User: What surface does this nanobody cover on its target, a SUF system NifU family Fe-S cluster assembly protein from Verrucomicrobiota?

Target sequence: MDLDQLYQDILLDHSRHPRHHGACAGETHRARAENPTCGDEVEVHLRLSPEGRVAEVTFTGQGCALSQASASLLTTKVRGKPQPAALVLANQVHRLLCGEGLPPAELEALGDLQALQGAARYPQRVKCASLAWQALGQALSRPGGQAGA

Starting nanobody sequence: QVQLQESGGGLVQAGGSLRLSCTVSGRTSGTPAMGWFRQAAGKGREFVAAMNWDGSSTYHTDSVKGRFTISKDSAKNTMYLQMNSLKPEDTAVYYCAHLYIDLGAPVIWFWDNWGQGTQVTVSS

Reply: It covers a mostly helical face, including the target's stretches from P84 to H94 and Q134 to S141. All three of the binder's CDR loops take part, along with some framework. Numbering runs sequentially along each chain, not by an antibody scheme. Every structure and binding outcome here comes from computation, not measurement.

User: Does substituting P32R and L103G in the binder reduce its predicted hold on the target?

Reply: Yes, the predicted hold is reduced. P32 in CDR1 rests against target L87 and S141, and L103 in CDR3 against target Q138. The variant has no reliable placement. A bulky charge beside a leucine could be responsible, as could the missing side chain at 103. Neither substitution is kept.

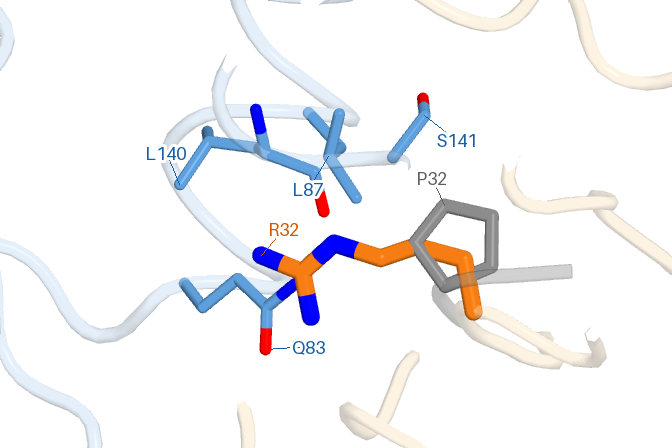
P32R overlaid on the earlier pose near target L87 and S141, with the old side chain gray, the new one orange and target residues blue. These views use one predicted model apiece and draw its polar contacts as dashes; some don't hold up in repeat predictions, and the text doesn't count them.

User: Is predicted binding preserved, improved or reduced following L99R?

Reply: Reduced. L99 in CDR3 lies against target L87, pairing two nonpolar side chains. With arginine the modelled arrangement becomes uncertain, plausibly because a long, charged group suits that spot poorly.

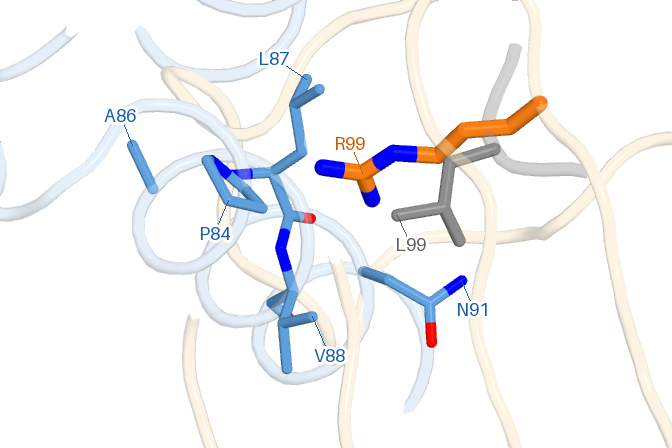
L99R overlaid on the earlier pose near target L87, V88 and N91.

User: Is the variant with A33N and N52F predicted to bind worse than the best design so far?

Reply: Yes, it is predicted to be worse. A33 in CDR1 grazes target L87, while N52 in CDR2 grazes target Q83 and P84. No dependable pose emerges for the variant. Both replacements are larger, so crowding is possible, but their effects cannot be separated.

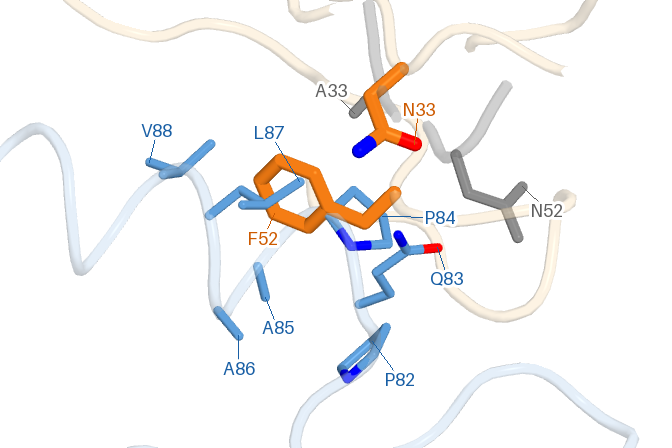
N52F and A33N overlaid on the earlier pose near target Q83, P84 and L87.

User: Is the variant with P32R and I101T expected to keep, gain or lose binding?

Reply: It is likely to lose binding. Besides changing P32 again, it replaces I101 in CDR3, which lies over target G137. Glycine leaves room for a nonpolar partner, and the smaller, polar threonine may cover it less well. The pose is unresolved, though, and arginine could equally be the cause.

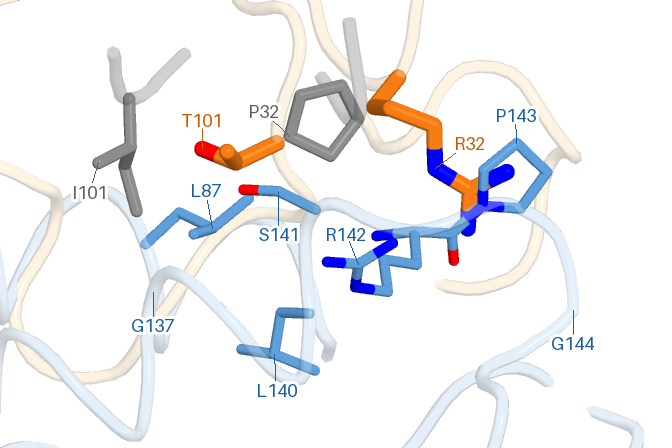
I101T and P32R overlaid on the earlier pose near target L87, G137 and S141.

User: True or false: the Y59Q variant would outperform the best design so far in predicted binding.

Reply: False, it is predicted to underperform. Y59 in CDR2 sets its ring against target A85. Flexible, polar glutamine presumably makes a poorer cover for that methyl group, although the new contacts cannot be established.

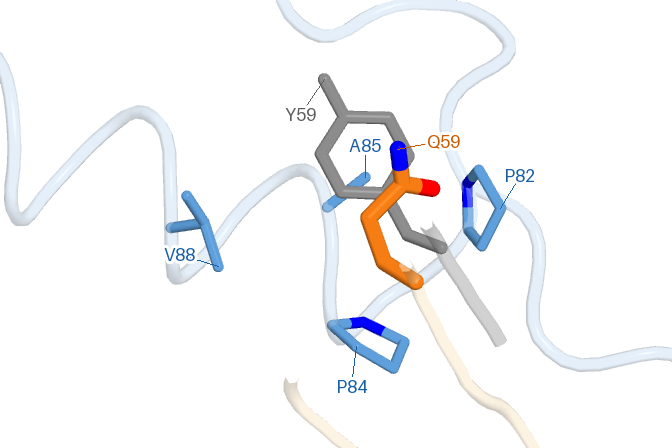
Y59Q with target P84, A85 and V88.

User: Does L99A weaken the predicted hold?

Reply: Yes, the modelled hold weakens, and the binder has no settled position. Alanine is nonpolar but probably too short to replace leucine against target L87. Alongside L99R, this suggests that both size and chemistry matter.

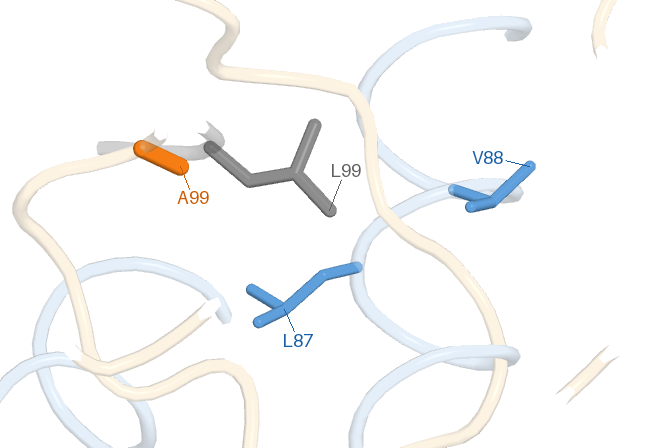
L99A overlaid on the earlier pose near target L87 and V88.

User: After N52L and W109L, is computed binding preserved, improved or reduced?

Reply: Reduced. W109 in CDR3 spans target L87, A90, H94 and G137, whereas N52 only brushes target Q83 and P84. The variant cannot be placed with confidence, and this pair alone does not show which substitution is responsible.

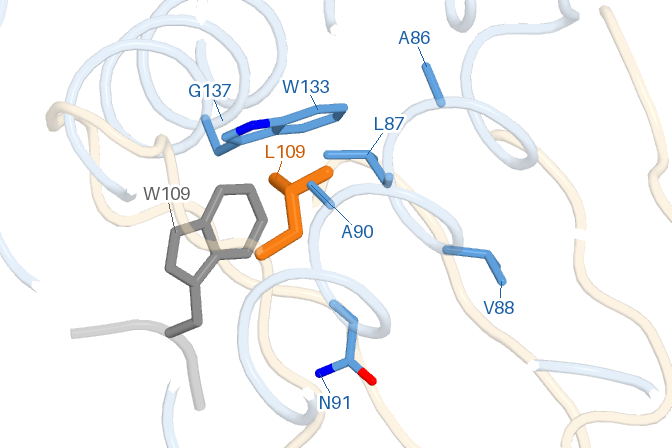
W109L overlaid on the earlier pose near target L87, A90 and G137.

User: Is the S56Q variant a worse predicted binder than the best design so far?

Reply: Yes, it comes out worse. S56 in CDR2 has no lasting contact with the target, yet glutamine leaves the pose in doubt. The contacts do not explain this. The starting design remains the best so far.

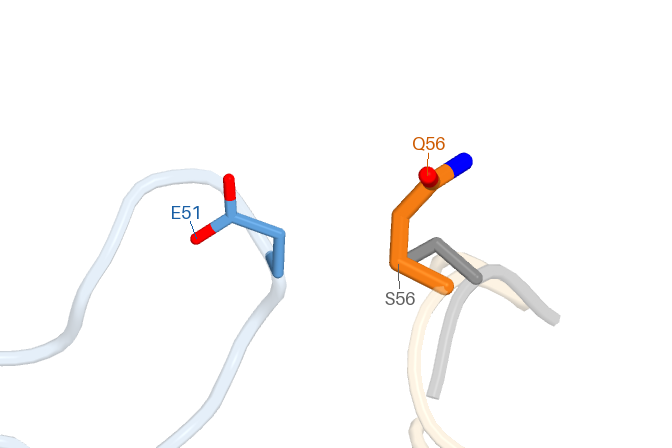
S56Q overlaid on the earlier pose near target E51.

User: With I108Y and W109F, should we expect the binder to keep, gain or lose binding?

Reply: It is likely to gain binding. In CDR3, I108 has no consistent target contact, while Y108 just reaches target H94. F109 retains tryptophan's contacts with target A90 and G137, but trades L87 and H94 for W133 and Q134. The smaller ring may sit more comfortably between the helices, though tyrosine could also contribute. Both substitutions carry forward.

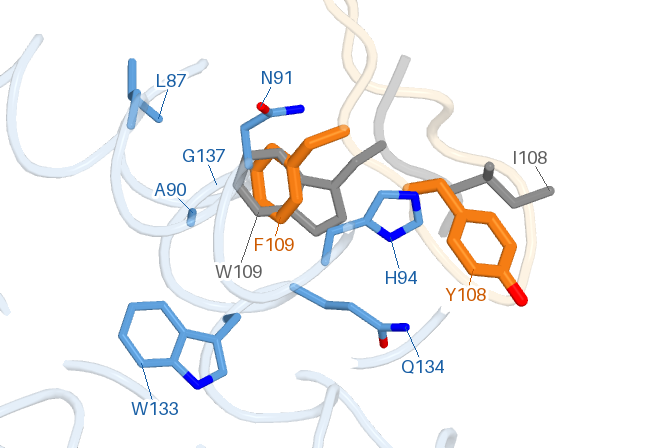
W109F and I108Y with target A90, H94, W133, Q134 and G137.

User: True or false: adding L99I would beat the best design so far in predicted binding.

Reply: False, it is expected to fall behind. Isoleucine still touches target L87, but the pose moves and the binder's F109 loses target A90. Isoleucine matches leucine in size but branches closer to the backbone, so shape appears to matter too. L99 stays.

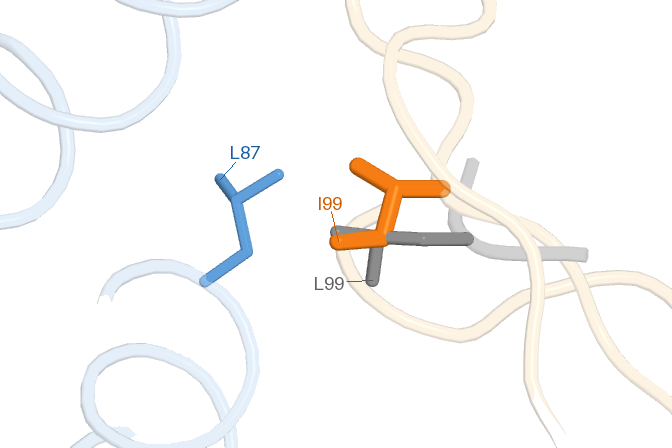
L99I with target L87.

User: Do I101F and V107G reduce the predicted hold?

Reply: No, the predicted hold becomes much firmer. Where I101 touches only target G137, F101 also reaches Q138 and S141. G107, also in CDR3, gives up valine's contact with target Q134. Meanwhile, the binder's F109 gains packing and a backbone hydrogen bond with target N91. A flat ring probably suits the helix surface around the glycine, and G107 may let the loop settle, but neither can take sole credit. Both carry forward.

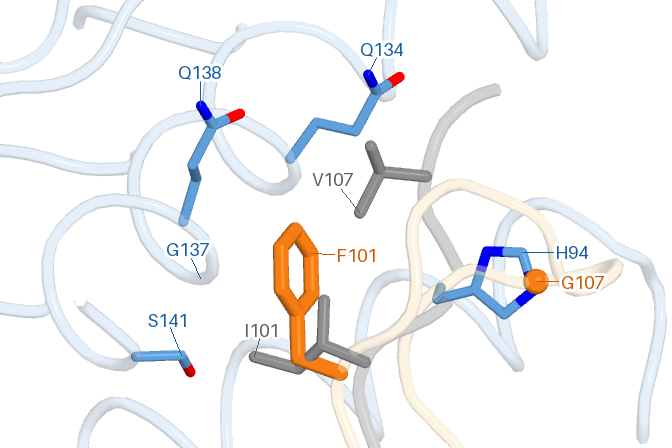
I101F and V107G with target Q134, G137, Q138 and S141.

User: Following P32I and F101Y, is modelled binding preserved, improved or reduced?

Reply: Greatly reduced. I32 keeps proline's contact with target L87 and adds S141, and Y101 touches the same target residues as F101. However, the binder's W111 in CDR3 loses its hydrogen bond to target N91. Losing proline's rigidity or accommodating tyrosine's hydroxyl might disturb the loops. Both are dropped.

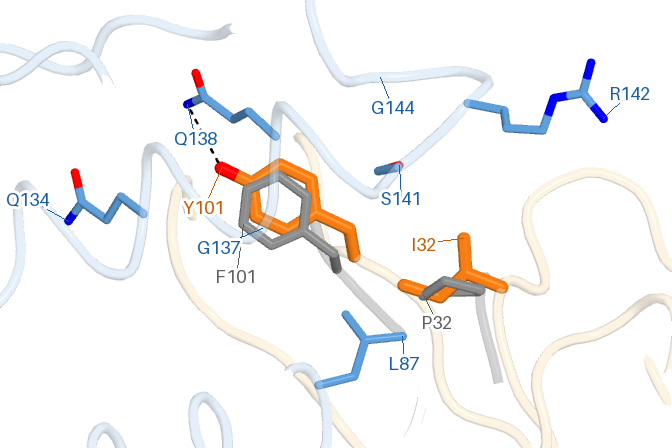
F101Y and P32I with target L87, G137, Q138 and S141.

User: Is the F109L variant predicted to be worse than the best design so far?

Reply: No, it is predicted to be better, and L109 is kept. Like phenylalanine, leucine touches target L87, A90, N91 and G137 and forms the backbone hydrogen bond to N91. The unchanged contacts do not explain the gain, but an aromatic ring appears unnecessary here. The earlier loss with N52L and W109L may therefore reflect N52L or the different surrounding loop.

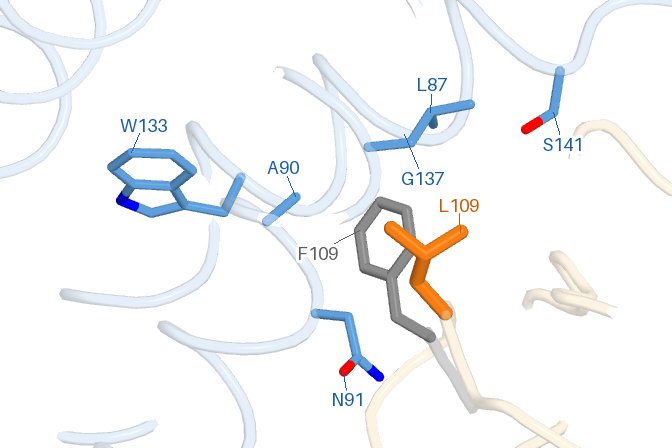
F109L with target L87, A90, N91 and G137.

User: Is the variant with Y100T and D112S expected to keep, gain or lose binding?

Reply: It is likely to gain binding. Neither CDR3 position touches the target consistently, before or after. Elsewhere, the binder's L103 moves from target Q134 to Q138, and L109 loses target A90. The benefit may come indirectly, through loop shape or the removal of a negative charge. Both substitutions carry forward.

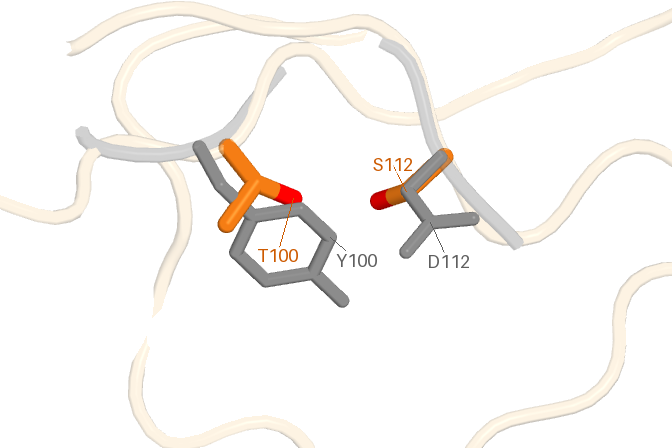
Y100T and D112S, with no target residue close enough to be drawn.

User: True or false: A33F with Y108H would outperform the best design so far in computed binding.

Reply: False, it is predicted to do far worse. A33 sits at the edge of target L87, and Y108 now leans on target Q134. The variant finds no convincing pose. Phenylalanine may crowd position 33, as asparagine might have, or histidine may replace tyrosine's packing poorly.

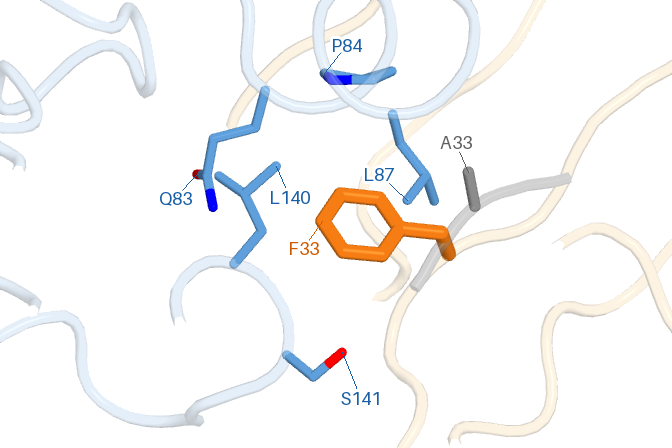
A33F with target Q83, P84 and L87.

User: Do S57K and L99N loosen the predicted hold?

Reply: Yes, the predicted hold is far weaker, with no trustworthy pose. S57 in CDR2 sits against target P84, and L99 now meets both target L87 and N91. Polar asparagine would forfeit leucine's nonpolar fit, consistent with the other results at 99, though lysine's length and charge may also hurt.

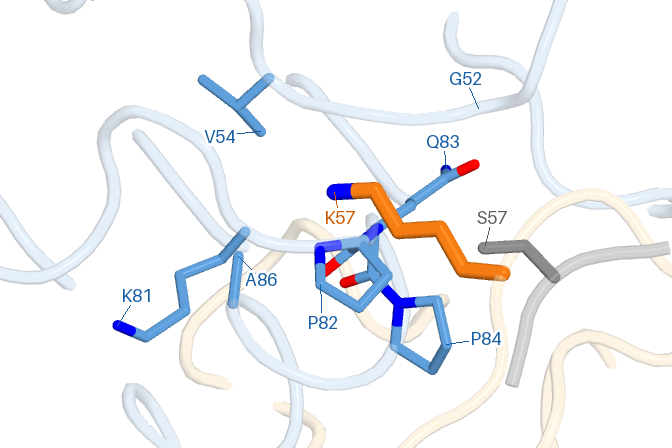
S57K overlaid on the earlier pose near target K81, Q83 and P84.

User: Is predicted binding preserved, improved or reduced with P32L and L109S?

Reply: Sharply reduced. L32 keeps proline's contacts with target L87 and S141. S109, however, only skims target H94, losing leucine's packing on L87 and G137 and its backbone bond to N91. The binder shifts: its F110 gains target A90, but its F47 loses packing on target E106, its L99 loses target N91, and its W111 no longer hydrogen bonds to N91. Serine may be too small and polar to anchor the loop, though P32L could share the blame.

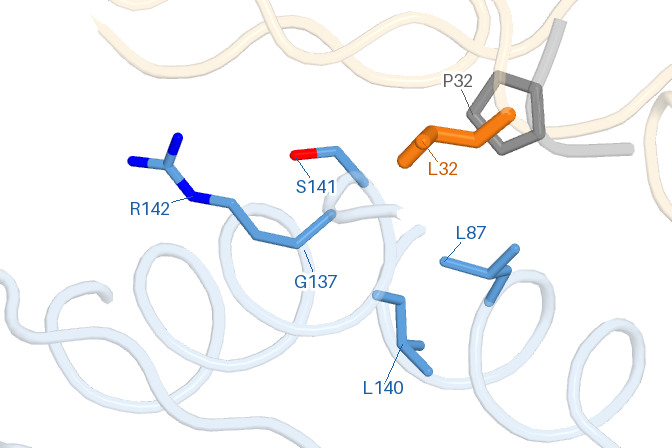
P32L with target L87, L140 and S141.

User: Which design is best overall?

Reply: The one carrying Y100T, I101F, V107G, I108Y, W109L and D112S, all in CDR3. Its predicted binding is far better than the starting design's, and its interface is modelled with confidence.

Final sequence: QVQLQESGGGLVQAGGSLRLSCTVSGRTSGTPAMGWFRQAAGKGREFVAAMNWDGSSTYHTDSVKGRFTISKDSAKNTMYLQMNSLKPEDTAVYYCAHLTFDLGAPGYLFWSNWGQGTQVTVSS

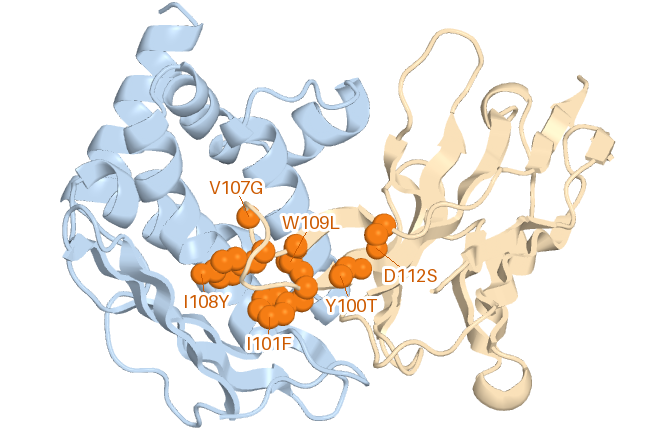
The whole final complex, with the target pale blue, the binder pale orange and side chains that differ from the start as orange spheres.

User: What does this target want from a binder?

Reply: The predictions favor well-fitted nonpolar side chains around target L87 and G137. The binder's L99 and L109 both meet L87, with L109 also reaching G137, while F101 lays a ring across G137, Q138 and S141. Leucine at 99 and 109 has the clearest support, since F101 arrives together with G107.

Hydrogen bonds complement that packing. The binder's W111 and the backbone of L109 bond to target N91, and backbone bonds link binder P106 to target H94 and binder F47 to target E106. Around the edges, the favored design sets Y59 against target P84, A85 and V88, Y108 against target Q134, and L103 against target Q138.

The predictions argue against charge, shortening or altered branching at binder position 99, and against glutamine at 56 or 59. More tentatively, because these come from paired substitutions, they favor keeping P32, A33, N52 and S57, and avoiding small polar side chains at 101 and 109 or changes that cost the hydrogen bonds to target N91.